Substitutions in a minibinder against a thioredoxin-like protein

The target was a thioredoxin-like fold domain-containing protein from Campylobacterota.

Target sequence: MSLMSKSLSLLLLATLSINASTSQSEVVDYIKNNLVKNSRVKVDKVEVIEKQSIKDGWEVYFVNIHATVQEDANIFDKKVVPETLFVKDGMATNMLLDMKTGDNYKESIRPKLKSDIYSDKHLLAGDKNAEHKVAVFSDPQCPFCQEIVPELYETVKKNPKKIALYYYHLPLESIHPVSLTITKVMLLEQAKGNMDGVIKLYNLQISPEETDETKILAEIKKQFGMSYTVAQINEKKILDAQKEDEEIATKSMISGTPTIYIDGKWDKTREEYKKLLGDREKG

Starting binder sequence: MRRLVRSLKLKTPNSRFKVVIYKDDDGDLYVYLYSDNGPIFYRRFTNAGEDEVIRFVLEIIRRF

Structure prediction before any mutation:
Amino acid sequence: MSLMSKSLSLLLLATLSINASTSQSEVVDYIKNNLVKNSRVKVDKVEVIEKQSIKDGWEVYFVNIHATVQEDANIFDKKVVPETLFVKDGMATNMLLDMKTGDNYKESIRPKLKSDIYSDKHLLAGDKNAEHKVAVFSDPQCPFCQEIVPELYETVKKNPKKIALYYYHLPLESIHPVSLTITKVMLLEQAKGNMDGVIKLYNLQISPEETDETKILAEIKKQFGMSYTVAQINEKKILDAQKEDEEIATKSMISGTPTIYIDGKWDKTREEYKKLLGDREKG
Amino acid sequence: MRRLVRSLKLKTPNSRFKVVIYKDDDGDLYVYLYSDNGPIFYRRFTNAGEDEVIRFVLEIIRRF
Repeated sequence: MSLMSKSLSLLLLATLSINASTSQSEVVDYIKNNLVKNSRVKVDKVEVIEKQSIKDGWEVYFVNIHATVQEDANIFDKKVVPETLFVKDGMATNMLLDMKTGDNYKESIRPKLKSDIYSDKHLLAGDKNAEHKVAVFSDPQCPFCQEIVPELYETVKKNPKKIALYYYHLPLESIHPVSLTITKVMLLEQAKGNMDGVIKLYNLQISPEETDETKILAEIKKQFGMSYTVAQINEKKILDAQKEDEEIATKSMISGTPTIYIDGKWDKTREEYKKLLGDREKG
Repeated sequence: MRRLVRSLKLKTPNSRFKVVIYKDDDGDLYVYLYSDNGPIFYRRFTNAGEDEVIRFVLEIIRRF
């Protein structure tokens, strides 16, 4: 065997290793051109939020699909559809089960939270220079939020050098339309520096389907002594803040409450933040 | 109109659940079922008691 033949084989092996089995552009093209099979839906853009390696050569792509949906002959609506796609060796699936562990990767893996969302207006408790940043996306009418978020808030207040808590309003409009109005009041309380008032509103007794803002404001005044008008809760600065939090949740692929992140990593159990306190504050 | 009549914490080996039940003046029950990651459903029940509704919910969550 000649020396040139051995050198050519080594060069070819290096060339083969450069040919990655599945590229991001290949995944994006598949989603854009092939995945959506509905003539009323045009994919305008595929935004890759994040790619992660799993195991055994599998990768997951977290994407927001920007689409235009034809509602009628001349009526078009723009939508952002989150999608999770698992890829390996030119193959793709929307569900990946681990037969050895029983894990459903569709349910257990999330993208990291981007660090550009932390702003002073979102700081609910703790020092902004604290050792760790915790983000919570919450709806005051969600029973799990009512269980978890007040405890998180009080824990951070007791440990302000350990944790800075950033709070994002995510009212679940389809089932708790009342929360749209409650969050506007919460934003006004935050603007006054009354962060305790935000958490007090978790105890509001009201029907979750209530939409009459005058009635909702009357109940808030009755139960908590917070007095606001419909005009005040609908000022541009409040509506803009509500929209900002909605956009942050969409960009982060967050649709449920409560959702908690520690330093950009999903806290699936919503209890991992307690470990940041060390042995002295566990508990 | 609707008043809260029940709030329950329920578990399966893999998940936690919360059930919230309201009752209106006509005796209809409005049931909200939540998982760890958000709502599963809400539903109106007519001509049903709380125990019947809770049994229905228990059968649903056993599938998780």

Binding was never measured, and every structure and outcome described here is a computed prediction.

Trial 1. Phenylalanine in place of Lys18 gave a better predicted binder, which became the parent sequence. On binder strand 2, the lysine had lain against target Pro143, Phe144 and Glu147, forming a salt bridge with the glutamate. The ring kept all three neighbours and probably suited the nonpolar proline and phenylalanine better. Binder Arg16 also lost its salt bridge to Glu147, while binder Lys9 gained one.

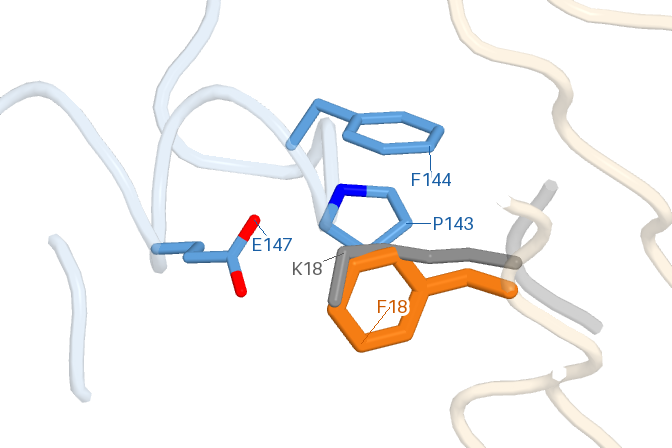
Phenylalanine (orange) in place of Lys18 (gray), with target Pro143, Phe144 and Glu147 in blue. Only one of the repeated predictions is pictured each time, with dashes for its possible hydrogen bonds; only those that persist from model to model count as bonds in the text.

Trial 2. With glutamine in place of Lys23 and phenylalanine in place of Tyr32, the design was inferior by the score, and the parent sequence stood. Neither residue at position 23 touched the target steadily. On strand 3, Phe32 kept the tyrosine's contact with target Pro208 and added Glu209, so the contacts did not explain the decline.

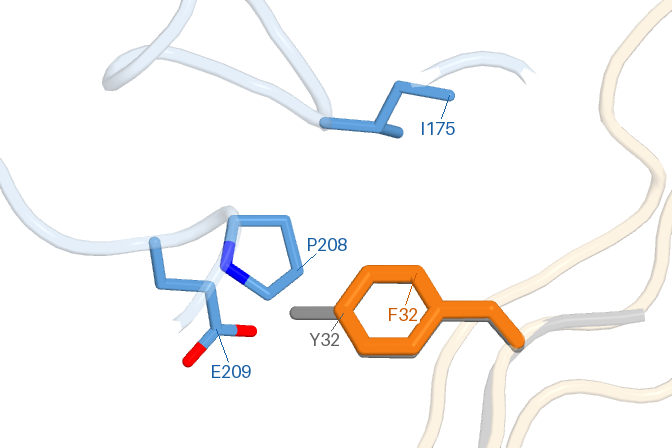
Phenylalanine in place of Tyr32, with target Ile175, Pro208 and Glu209.

Trial 3. A variant with lysine in place of Ser7 and serine in place of Asp36 was predicted to bind better, and both substitutions were kept. On strand 1, Lys7 formed a hydrogen bond to target Gln146, where serine had lacked a steady partner. Loop residue 36 gave up its salt bridge to target Arg270, kept the backbone hydrogen bond to it and settled against Phe144. Either substitution could have supplied the gain.

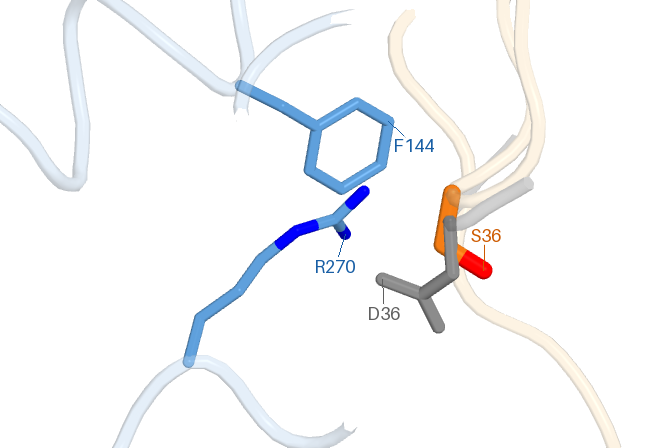
Serine in place of Asp36, with target Phe144 and Arg270.

Trial 4. Leucine in place of Phe18, aspartate in place of Ser36 and lysine in place of Asn37 made a far poorer predicted binder, which was discarded. It could not be placed reliably on the target. In the parent sequence, Phe18 and Ser36 both touched target Phe144, while loop residue Asn37 had no steady contact. Disturbing two neighbours of Phe144 may have been costly, but no single substitution could be blamed.

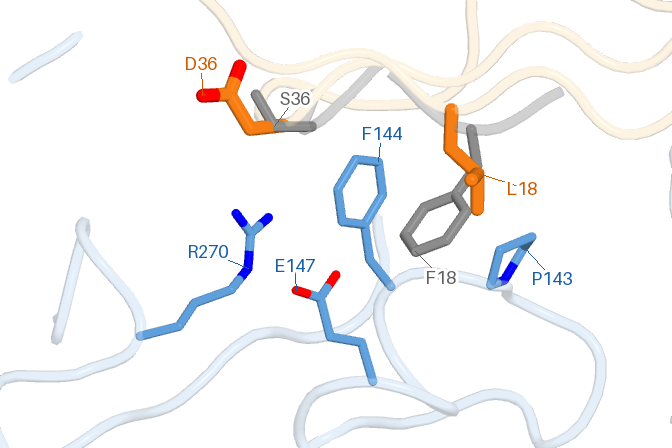
Leucine in place of Phe18 and aspartate in place of Ser36, with target Pro143, Phe144, Glu147 and Arg270.

Trial 5. Leucine in place of Tyr32 was inferior by the score and was not kept. The tyrosine had rested on target Pro208, whereas leucine only grazed Ile175 and His176. Aromatic rings stack well against proline, and the branched side chain probably lacked the necessary reach and flat face.

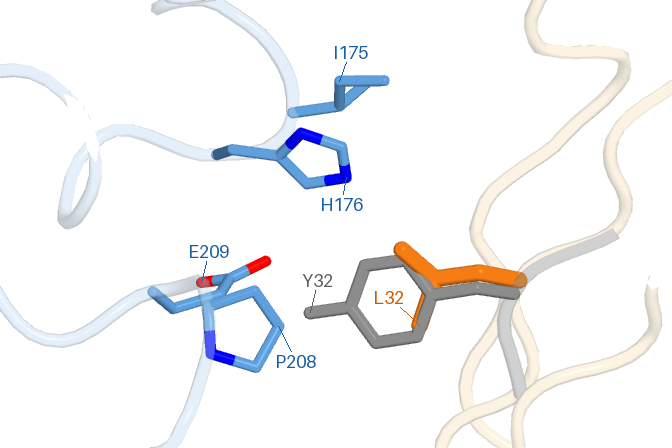
Leucine in place of Tyr32, with target Ile175, His176, Pro208 and Glu209.

Trial 6. With histidine in place of Tyr22, the design was predicted to bind worse, leaving the parent sequence unchanged. This strand 2 position still met target Pro208, and binder Tyr42 gained a contact with target Glu209. No lost contact accounted for the result, although a smaller, more polar ring may have covered the proline less well.

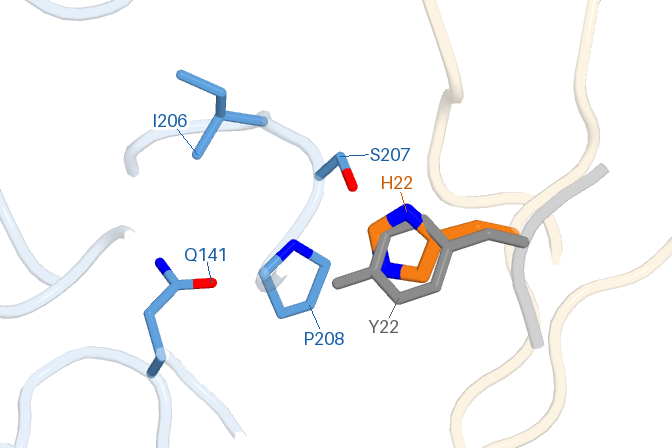
Histidine in place of Tyr22, with target Ile206, Ser207 and Pro208.

Trial 7. Valine in place of Arg2, arginine in place of Phe18 and leucine in place of Tyr22 were together far inferior by the score, and none was retained. Residue 2, in the binder's opening loop, traded a salt bridge with target Glu209 for contact with Ser207. Arg18 kept the ring's neighbours and paired with target Glu147, but binder Lys9 lost its own bridge to that glutamate. Leu22 still touched target Pro208, and binder Tyr42 reached Glu209. Losing the Arg2 charge pair, two aromatic rings or both may have caused the drop.

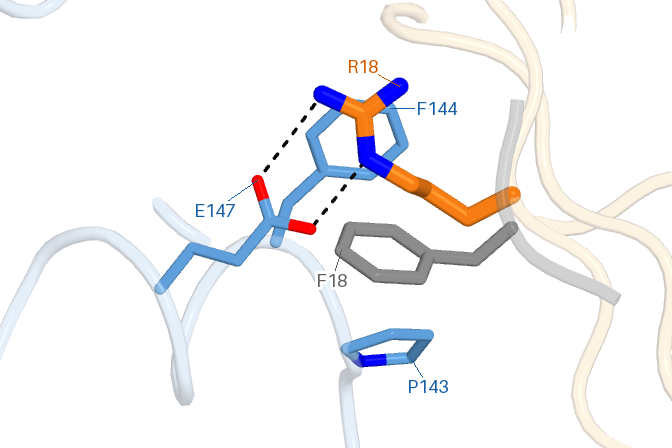
Arginine in place of Phe18, with target Pro143, Phe144 and Glu147.

Trial 8. Threonine in place of Leu4 and phenylalanine in place of Tyr22 produced a far poorer predicted binder, and the parent sequence remained. On strand 1, Thr4 formed a hydrogen bond to target Gln205, which leucine had only brushed. Phe22 stayed on target Pro208, while binder Lys7 and Tyr42 gained contacts with target Pro143 and Glu209, respectively. These contacts left the large decline unexplained.

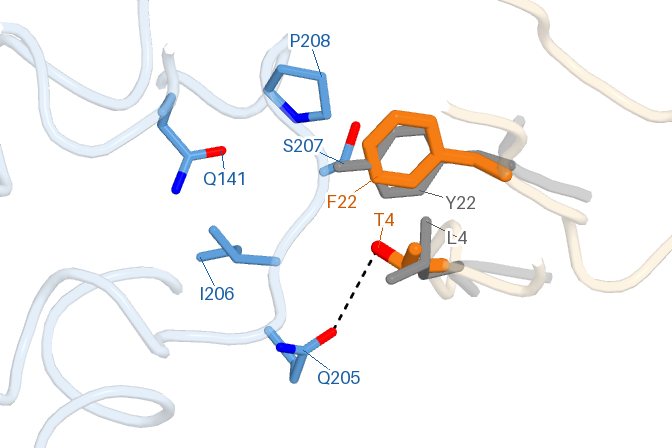
Phenylalanine in place of Tyr22 and threonine in place of Leu4, with target Gln205, Ile206, Ser207 and Pro208.

Trial 9. The variant with arginine in place of Tyr34 was predicted to bind far worse and was dropped. From strand 3, the tyrosine had spanned target Pro143, Phe144 and His176, forming a hydrogen bond to the histidine. With arginine, no dependable binding arrangement emerged. A flexible, charged chain presumably could not replace a ring that joined two parts of the target surface.

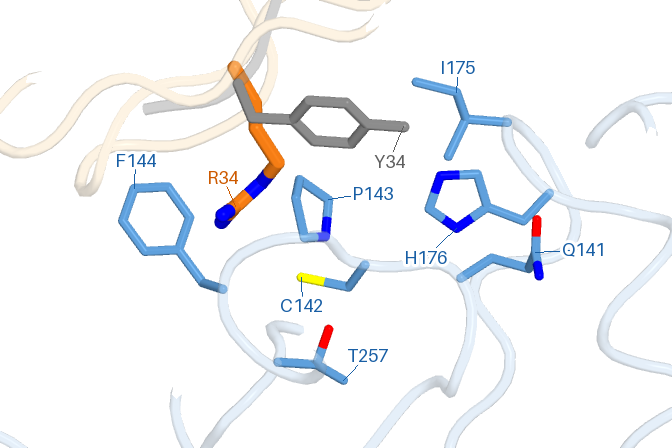
Arginine in place of Tyr34, laid onto the earlier design's pose, with target Pro143, Phe144, Ile175 and His176.

Trial 10. Tryptophan in place of Tyr22 and lysine in place of Tyr42 proved superior by the score, and both entered the parent sequence. The larger ring extended its contact from target Pro208 to Ile206 and Ser207. On strand 4, where Tyr42 had no lasting contact, Lys42 touched target Ile175, formed a salt bridge with Glu209 and donated a hydrogen bond to the backbone of Ser174. Binder Tyr32 and Tyr34 also gained contacts with target Glu209 and Ile175, respectively. Broader packing and the new charge pair were both plausible causes.

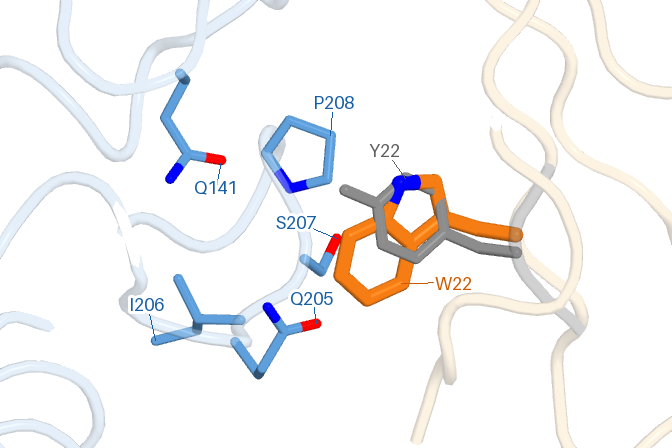
Tryptophan in place of Tyr22, with target Ile206, Ser207 and Pro208.

Trial 11. Asparagine in place of Arg16 and isoleucine in place of Tyr34 yielded a far poorer predicted binder, and neither was kept. On strand 2, Asn16 still touched target Phe144 and removed a positive charge near Arg270. Ile34 held on to target Pro143 and Phe144 but lost Ile175 and His176, including the hydrogen bond, and binder Lys42 no longer packed against target Glu209. In light of trial 9, the missing tyrosine was the likelier cause, though it was not isolated here.

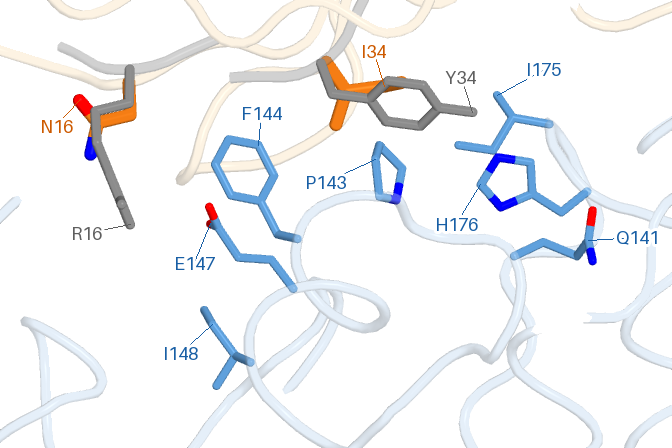
Isoleucine in place of Tyr34 and asparagine in place of Arg16, with target Pro143, Phe144, Ile175 and His176.

Trial 12. With tryptophan in place of Arg16 and valine in place of Tyr32, the design was predicted to bind far worse and was set aside. Trp16 kept the contact with target Phe144. Tyr32 had by now touched target Ile175, Pro208 and Glu209, with a hydrogen bond to the last, but valine held none of them steadily. Binder Lys42 also lost its packing against Glu209. Binder Tyr30 gained both packing and a hydrogen bond there, apparently too little to compensate.

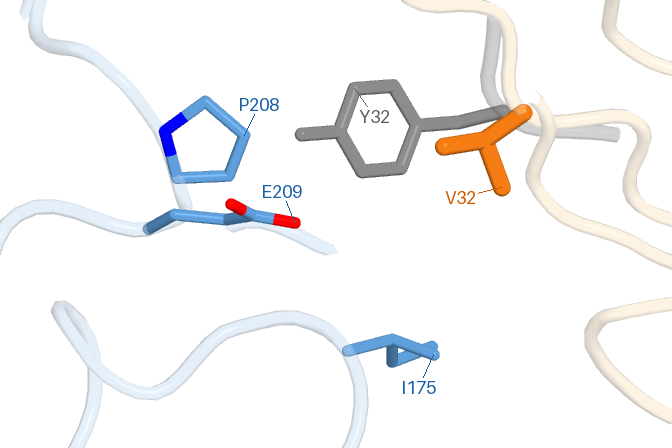
Valine in place of Tyr32, with target Ile175, Pro208 and Glu209.

Trial 13. Valine in place of Leu10, asparagine in place of Asp28 and phenylalanine in place of Tyr32 gave a better predicted binder, and all three were carried forward. Positions 10 and 28, on strands 1 and 3, had no steady target contact before or after. Phe32 lost the hydrogen bond to target Glu209 but still lay against Ile175, Pro208 and Glu209, suggesting that the hydroxyl was dispensable here. The contacts did not explain the gain, and the same substitution had accompanied a decline in trial 2, so the surrounding sequence probably mattered.

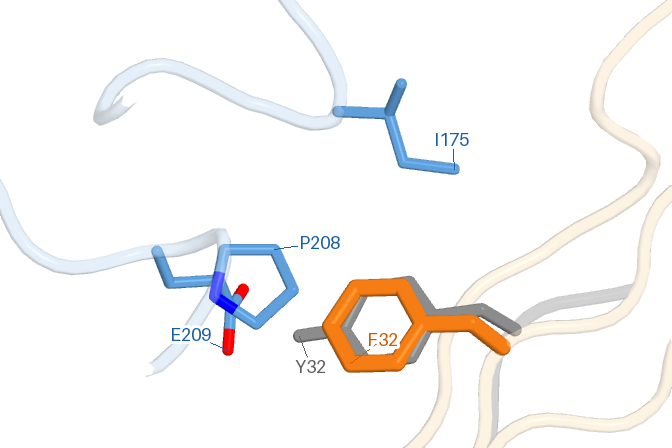
Phenylalanine in place of Tyr32, with target Ile175, Pro208 and Glu209.

Trial 14. Valine in place of Phe18 was inferior by the score and was not adopted. It still touched target Pro143 and Phe144 but no longer reached Glu147, probably because it was too short to cover that stretch of helix.

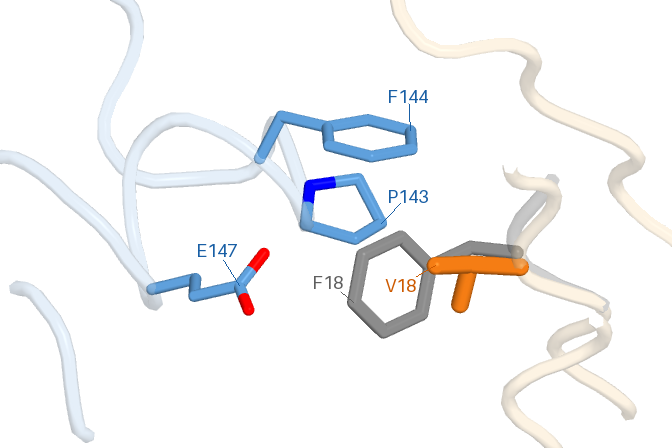
Valine in place of Phe18, with target Pro143, Phe144 and Glu147.

The best design came from trial 13. It was a far better predicted binder than the starting sequence, with a confidently modelled interface, and carried the new residues Lys7, Val10, Phe18, Trp22, Asn28, Phe32, Ser36 and Lys42.

Final binder sequence: MRRLVRKLKVKTPNSRFFVVIWKDDDGNLYVFLYSSNGPIFKRRFTNAGEDEVIRFVLEIIRRF

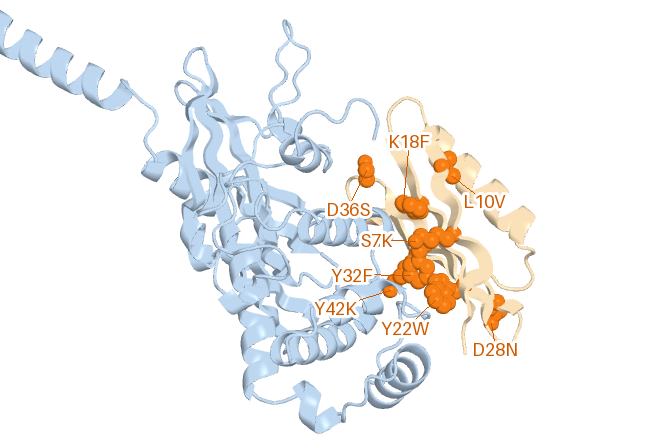
The final complex, with the target pale blue, the binder pale orange and side chains that differ from the start as orange spheres.

Against this target, the predictions favored aromatic side chains over two proline-containing patches. Binder Phe18 and Tyr34 covered target Pro143 and Phe144, with the tyrosine also bonding to His176. Binder Trp22 and a phenylalanine or tyrosine at position 32 covered target Pro208 and its neighbours. Around these rings, the favored designs had polar partners, although none was tested alone: binder Arg2 and Lys42 for target Glu209, Lys9 for target Glu147, Lys7 for target Gln146, and Ser36 with a backbone hydrogen bond to target Arg270. The predictions argued against aliphatic residues at positions 18 and 32, smaller side chains at 22, and replacement of Tyr34. At position 18, they preferred a nonpolar ring to a positive charge, even one that formed a salt bridge.